Biochemist: The site on our target, a lipoyl-binding domain-containing protein from Pseudoalteromonas, is a stretch of strands and loops where hydrophobic side chains lie among polar and charged ones. How does a 65-residue minibinder cover the greasy parts while keeping the polar groups satisfied?

The target sequence is: MSSISLAPLLMLTSSHLIGNIQVTKPAEVFYYFQEDALVVEFPVKPGERVKEGQTLLKYKSDHGAQIKDVRAQEDGFVKFIMGNDELNKEVKVGSLVSIISSSKVLAVVDLHMAQYDQTQIDGSFWLCLNNEEVELTVTKFTGEHLLTTFELPSYNSQLLGLDPQQEVNFYFDKADCIKSRGINIAEHK

The starting binder is: SDEIQDFVKEIAGDAGFFSRQTKSYLRALKRYVEIYADDEKENFDDDDEEAVDEVLDRIDEALRR

The two are predicted to dock like this:
Amino acid sequence: MSSISLAPLLMLTSSHLIGNIQVTKPAEVFYYFQEDALVVEFPVKPGERVKEGQTLLKYKSDHGAQIKDVRAQEDGFVKFIMGNDELNKEVKVGSLVSIISSSKVLAVVDLHMAQYDQTQIDGSFWLCLNNEEVELTVTKFTGEHLLTTFELPSYNSQLLGLDPQQEVNFYFDKADCIKSRGINIAEHK
Amino acid sequence: SDEIQDFVKEIAGDAGFFSRQTKSYLRALKRYVEIYADDEKENFDDDDEEAVDEVLDRIDEALRR
Repeated sequence: MSSISLAPLLMLTSSHLIGNIQVTKPAEVFYYFQEDALVVEFPVKPGERVKEGQTLLKYKSDHGAQIKDVRAQEDGFVKFIMGNDELNKEVKVGSLVSIISSSKVLAVVDLHMAQYDQTQIDGSFWLCLNNEEVELTVTKFTGEHLLTTFELPSYNSQLLGLDPQQEVNFYFDKADCIKSRGINIAEHK
Repeated sequence: SDEIQDFVKEIAGDAGFFSRQTKSYLRALKRYVEIYADDEKENFDDDDEEAVDEVLDRIDEALRR
């Protein structure tokens, strides 16, 4: 029998989280000409990272003098952009300009330790794999699941291929995540 | 803003999205959307619920073949 301490609402203060992660594919946005156009410049290439507001293509409208931009509506990667052979050619309204693959992805994290407090995990944490590191932002905590988003470091990120059956570590501190990179947490091969 | 719901509505409107995905990705997406929907269903309006239902139905169709 002993002291029933003022046992705080207990949070296990761990240096990292352990769990599984299922990563989804990012959404794609399709850009079309909204008017007949003369294509004058392609400032982006397939695979290139773009930011919201960044020019994907420049054109002149049928009315001649003014150069207009097709701009990315969100951060992402260029999956498709019109080729060089369309430079200085007229294209019709409705023609495909570009496809941007969102750089933001959704992921479900299944926590293996049920003793996490929402205040401990209500922010963000890090995942590191090989030469990539990402910060997962928690959108929802439902008890045993974290619904998260993160920014892909590249169009061909290895994180898109993570095995959801493989246990991984997540770190609250980026420095700890980067230090763990030298340890093969995934599988050895 | 509700980024998950915006994403759900966006893919619900993309006719070719689901057939382009591997079954592994579709299972991950289904699970993500189901967890989201279970947590938020009391807050859904009719458009929210319709989009979620459409996405889940299309995922199930794609997983069958």

Structural biologist: In the starting model, the binder meets that surface mainly through helix 3, with help from helix 1 and a loop. All the structures and binding effects here are computed, and only experiments could confirm them.

Biochemist: Binder Tyr25, in helix 3, rests against target Thr24 and Lys25. Does Y25V strengthen binding?

Structural biologist: No, predicted binding gets weaker. The variant has no reliable placement on the target, so its contacts are unknown. Valine may be too short to cover that loop.

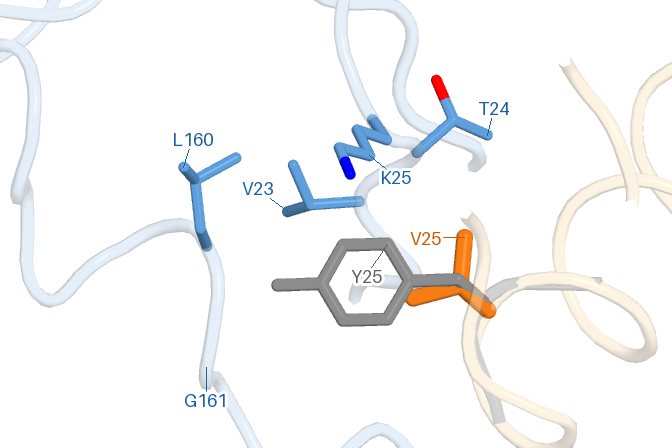
Y25V is overlaid on the earlier pose near target Thr24 and Lys25, with the old side chain gray, the new one orange and target residues blue. The close-ups each come from a single predicted structure, whose polar contacts are dashed; some don't hold up in repeat predictions, and the text doesn't count them.

Biochemist: Binder Leu29, also in helix 3, only grazes target Thr24. Is L29Y affinity-enhancing, affinity-reducing or neutral?

Structural biologist: Neutral, by prediction, so the start remains the running best. The tyrosine reaches target Leu106, and binder Gln21, Tyr25 and Tyr32 gain contacts. However, binder Ile4 loses target Thr139 and binder Phe7 loses Leu106, so gains and losses may cancel.

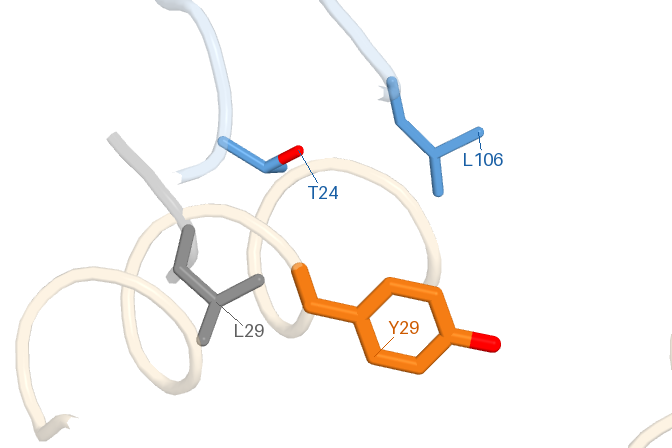
L29Y is shown with target Thr24 and Leu106.

Biochemist: Binder Ile35, in helix 3, nestles against target Val108, His145 and Leu147. Could I35A weaken the interaction?

Structural biologist: Yes, the predicted loss is large. No dependable binding mode emerges, but a lone methyl group probably leaves that patch poorly covered.

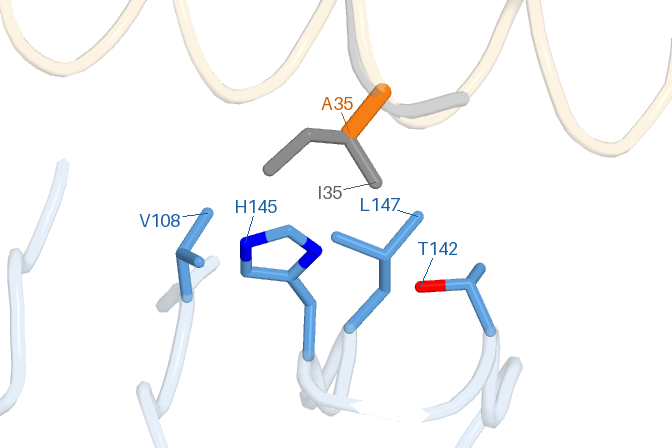
I35A is overlaid on the earlier pose beside target Val108, His145 and Leu147.

Biochemist: My budget covers only improvements. Does I35N, facing the same patch, qualify?

Structural biologist: It doesn't; computed binding falls sharply, and the arrangement is uncertain. Asparagine is closer to isoleucine in size, but burying its polar amide there is likely costly.

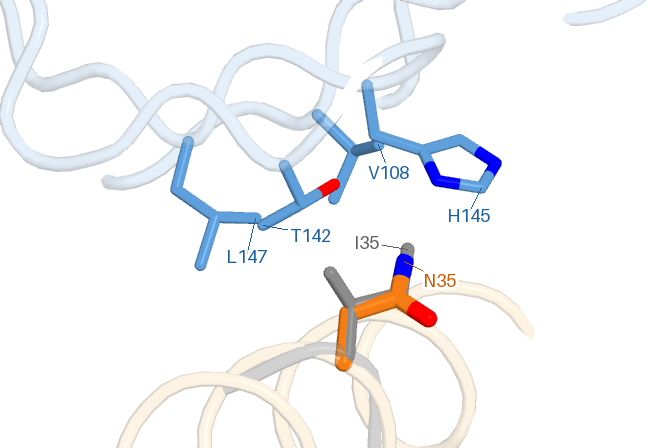
I35N is superimposed on the earlier pose near target Val108, His145 and Leu147.

Biochemist: In helix 1, binder Ile4 touches target Thr139 and Leu147. Does I4Y tend to improve binding or spoil it?

Structural biologist: It is predicted to spoil it. The new contacts can't be trusted, though the ring may be too bulky for this spot.

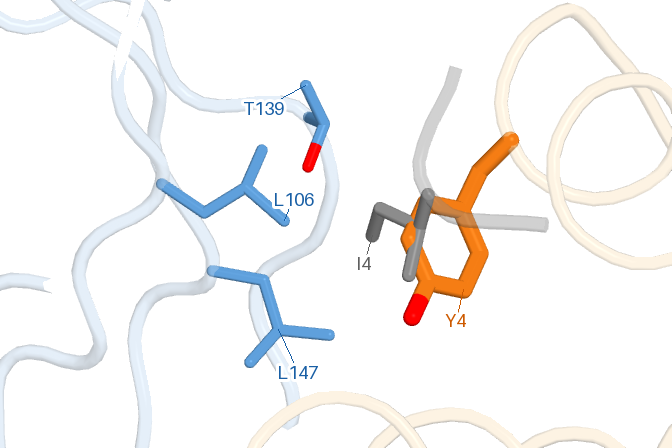
I4Y appears with target Leu106, Thr139 and Leu147.

Biochemist: Binder Arg31, in helix 3, hydrogen-bonds to target Gln22 and forms a salt bridge with target Asp110. Does R31T strengthen binding?

Structural biologist: No, modelled binding weakens, and the complex is poorly defined. Threonine has neither the charge nor the reach of arginine, so it presumably gives up those links.

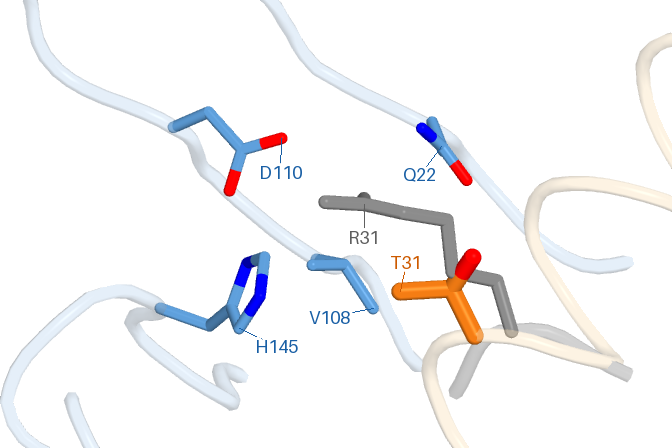
R31T is shown with target Gln22 and Asp110.

Biochemist: Further along that helix, binder Tyr36 lies against target Lys140. How would you classify Y36I?

Structural biologist: As strongly affinity-reducing in the prediction, with no clear docking position. An aromatic face can shelter a lysine's hydrocarbon stem, which isoleucine may do poorly. The tyrosine could also support the binder's own fold.

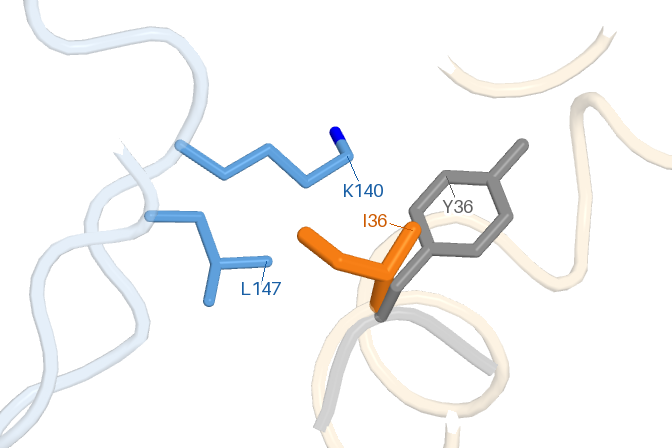
Y36I is overlaid on the earlier pose beside target Lys140 and Leu147.

Biochemist: Back at binder Ile4, against target Thr139 and Leu147, could I4S weaken the interaction?

Structural biologist: Yes, it is expected to. The geometry is unresolved, but small, polar serine probably sacrifices hydrophobic contact.

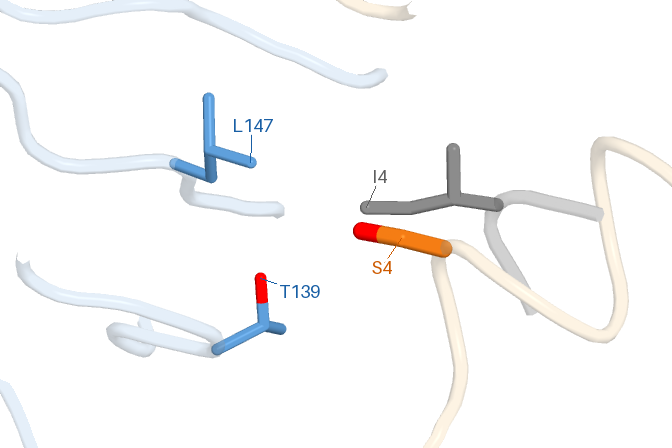
I4S appears with target Thr139 and Leu147.

Biochemist: I4L offers those same target residues an isomer of isoleucine. Does it earn a place in the budget?

Structural biologist: It doesn't; predicted binding goes down, again without a trustworthy placement. Since larger, smaller and equally sized replacements all lose ground, isoleucine's particular branching may matter.

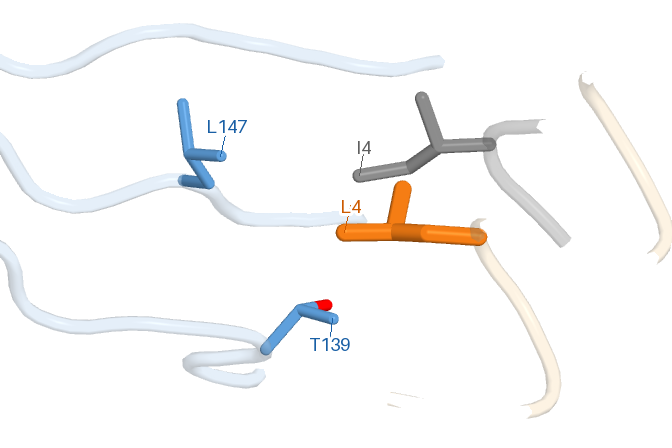
I4L is shown beside target Thr139 and Leu147.

Biochemist: This round puts methionine where binder Ile35 meets target Val108, His145 and Leu147. Does I35M improve binding or spoil it?

Structural biologist: It spoils predicted binding badly, leaving no credible complex to inspect. Methionine is hydrophobic, but its longer, flexible chain may fit less snugly.

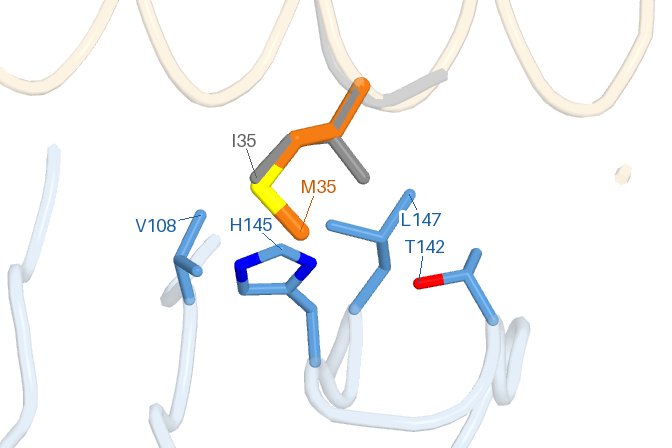
I35M is superimposed on the earlier pose near target Val108, His145 and Leu147.

Biochemist: Binder Ala28, in helix 3, touches target Gln22 and Thr24. Does A28V strengthen binding?

Structural biologist: Yes, predicted binding strengthens, and this becomes the running best. Valine touches the same residues, while binder Ile35 loses contact with target Val108, so the contacts alone don't explain the gain. The extra methyl groups may fill space more fully.

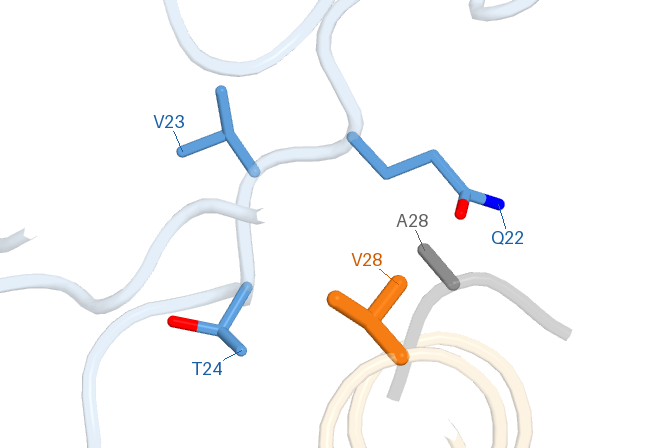
A28V appears with target Gln22, Val23 and Thr24.

Biochemist: With Val28 carried forward, binder Ile35 sits against target His145 and Leu147. How do you classify I35L?

Structural biologist: Affinity-reducing, as computed against the new running best. Leucine keeps both partners, so the cause is unclear, though its different branching may pack less well.

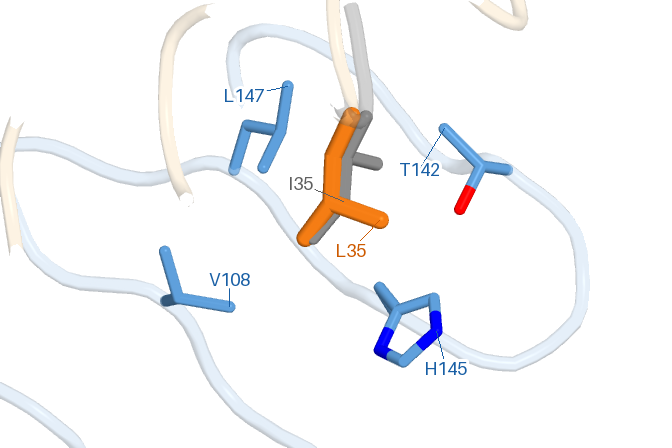
I35L is shown with target Val108, His145 and Leu147.

Biochemist: Binder Tyr25 still lies on target Thr24 and Lys25. Could Y25Q weaken the interaction?

Structural biologist: Yes, and greatly, according to the prediction. Glutamine keeps Lys25 but loses Thr24. Binder Arg20 and Gln21 gain contacts with Lys25, and Arg20 forms a salt bridge with target Glu28, yet these apparently cannot replace the ring's broad surface.

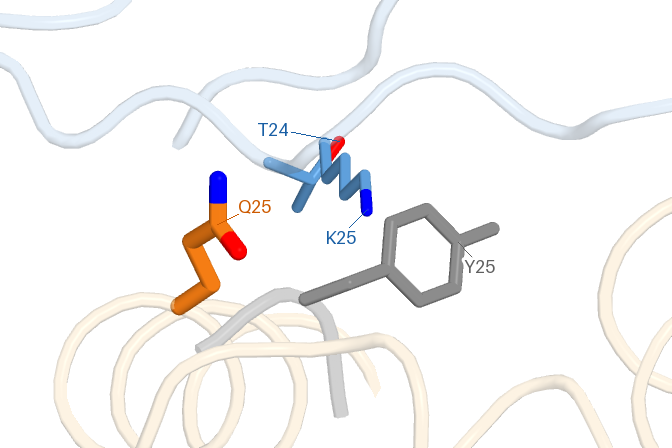
Y25Q appears beside target Thr24 and Lys25.

Biochemist: R31L replaces the binder arginine that engages target Gln22 and Asp110. Does that swap qualify as an improvement?

Structural biologist: It doesn't; modelled binding drops. Leucine finds target Val108, and binder Ile35 picks up target Thr142, but the hydrogen bond and salt bridge disappear. The added packing seems insufficient compensation.

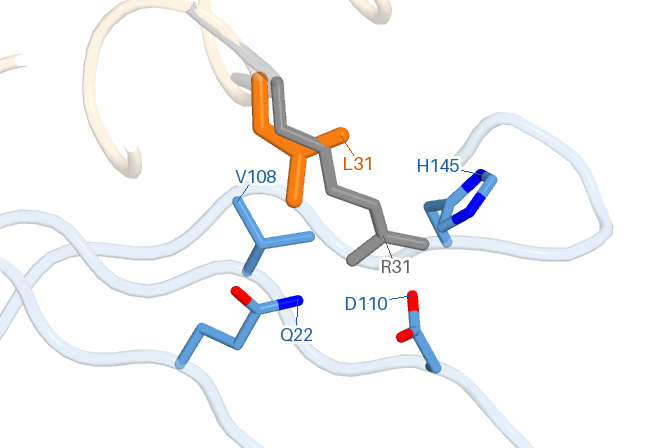
R31L is shown with target Gln22, Val108 and Asp110.

Biochemist: And does R31I, replacing the same arginine, tend to help or hurt?

Structural biologist: It is predicted to hurt severely. Isoleucine also trades the polar links for target Val108, while binder Tyr25 gains target Pro26 and Ala27. Losing those links probably matters, but the contacts don't explain why it fares worse than leucine.

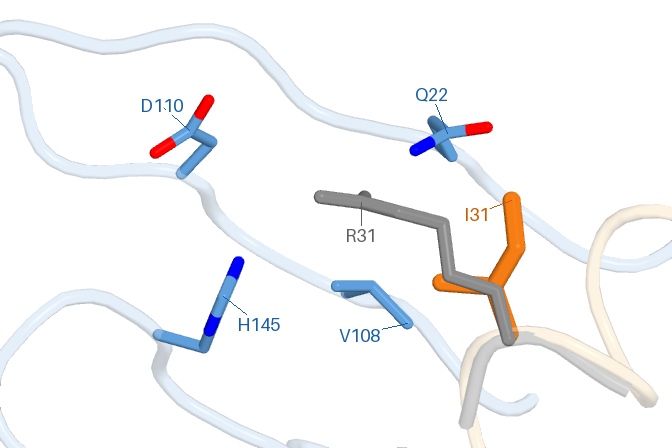
R31I appears with target Gln22, Val108 and Asp110.

Biochemist: I35Y places a ring where binder Ile35 meets target His145 and Leu147. Does it strengthen binding?

Structural biologist: No, computed binding is far weaker, with no convincing docked arrangement. Tyrosine may overfill a space that suits isoleucine.

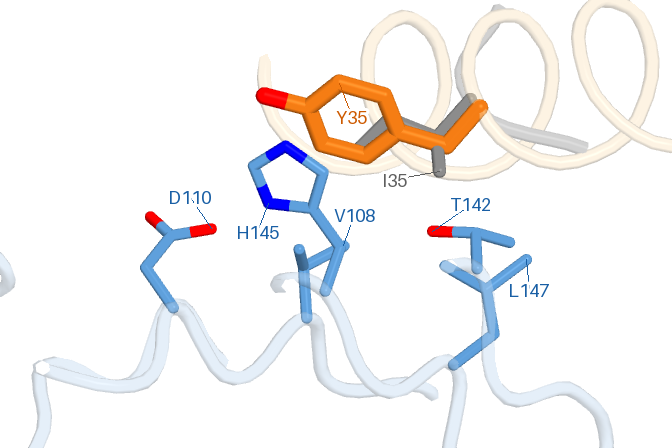
I35Y is overlaid on the earlier pose near target Val108, His145 and Leu147.

Biochemist: Binder Glu40, in helix 3, leans on target Lys140 and forms a salt bridge with it. Which class does E40N fall into?

Structural biologist: Affinity-reducing, by prediction. Asparagine hydrogen-bonds to the lysine, but a shorter, neutral side chain is probably a poor substitute for charge pairing and packing.

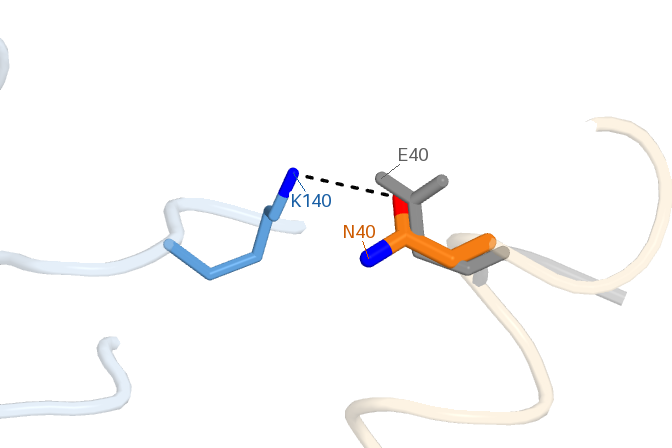
E40N is shown beside target Lys140.

Biochemist: Binder Val28 touches target Gln22 and Thr24. Could V28L weaken the interaction?

Structural biologist: Unlikely; it is predicted to strengthen it greatly, making this the running best. Leucine keeps those partners and adds target Val23, Leu106 and Val108. Its extra reach seems to link the loop with the hydrophobic strand surface. Elsewhere, binder Phe17 and Gln21 gain target Ala27, and binder Glu3 recovers its starting salt bridge with target Lys104. Binder Phe7 loses target Leu106, and binder Tyr25 loses target Lys25.

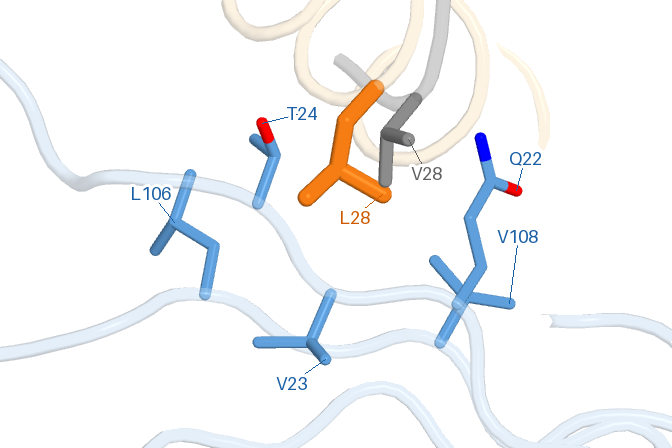
V28L appears with target Gln22, Val23, Thr24, Leu106 and Val108.

Biochemist: Which design is best overall?

Structural biologist: That one, with far better predicted binding than the start and a confidently modelled interface. Its only net change is A28L, reached by way of valine.

Its sequence is: SDEIQDFVKEIAGDAGFFSRQTKSYLRLLKRYVEIYADDEKENFDDDDEEAVDEVLDRIDEALRR

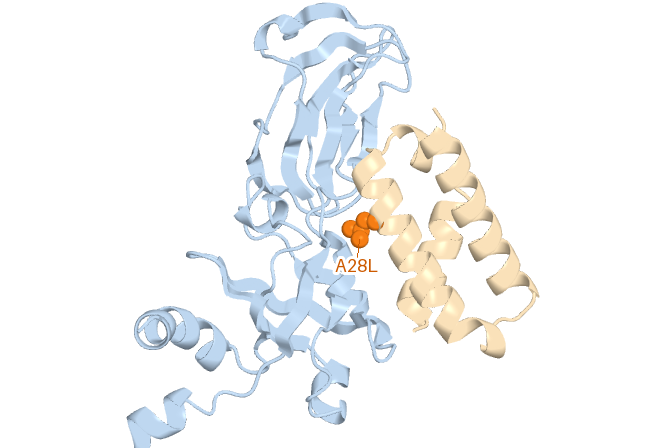
The whole final complex shows the target in pale blue and the binder in pale orange, with the changed side chain, binder Leu28, as orange spheres.

Biochemist: So what does this target want from a binder?

Structural biologist: The predictions favor a closely fitted hydrophobic center with charged partners around it. Binder position 28 does best with leucine, long enough to reach target Leu106 and Val108. Isoleucine beats every alternative tried at binder positions 4 and 35, both against target Leu147, and position 35 is especially sensitive.

Tyrosine is favored at binder position 25, over the loop around target Thr24. It is also favored at 36, although that rests on one swap and Tyr36 is not among the final contacts. Binder Tyr32 spans target Leu106 to Val108 and Leu147, and hydrogen-bonds to target Thr139 and the Thr148 backbone. It looks central, but no round tests it.

Around this center, the predictions favor binder Arg31 facing target Gln22 and Asp110, and binder Glu40 facing target Lys140. Binder Asp39 and Glu3 add untested salt bridges to target Lys140 and Lys104, respectively. The changes to avoid, on these predictions, are trading charge pairs for neutral side chains, removing the tested aromatic rings, and assuming that one hydrophobic residue can stand in for another of similar size.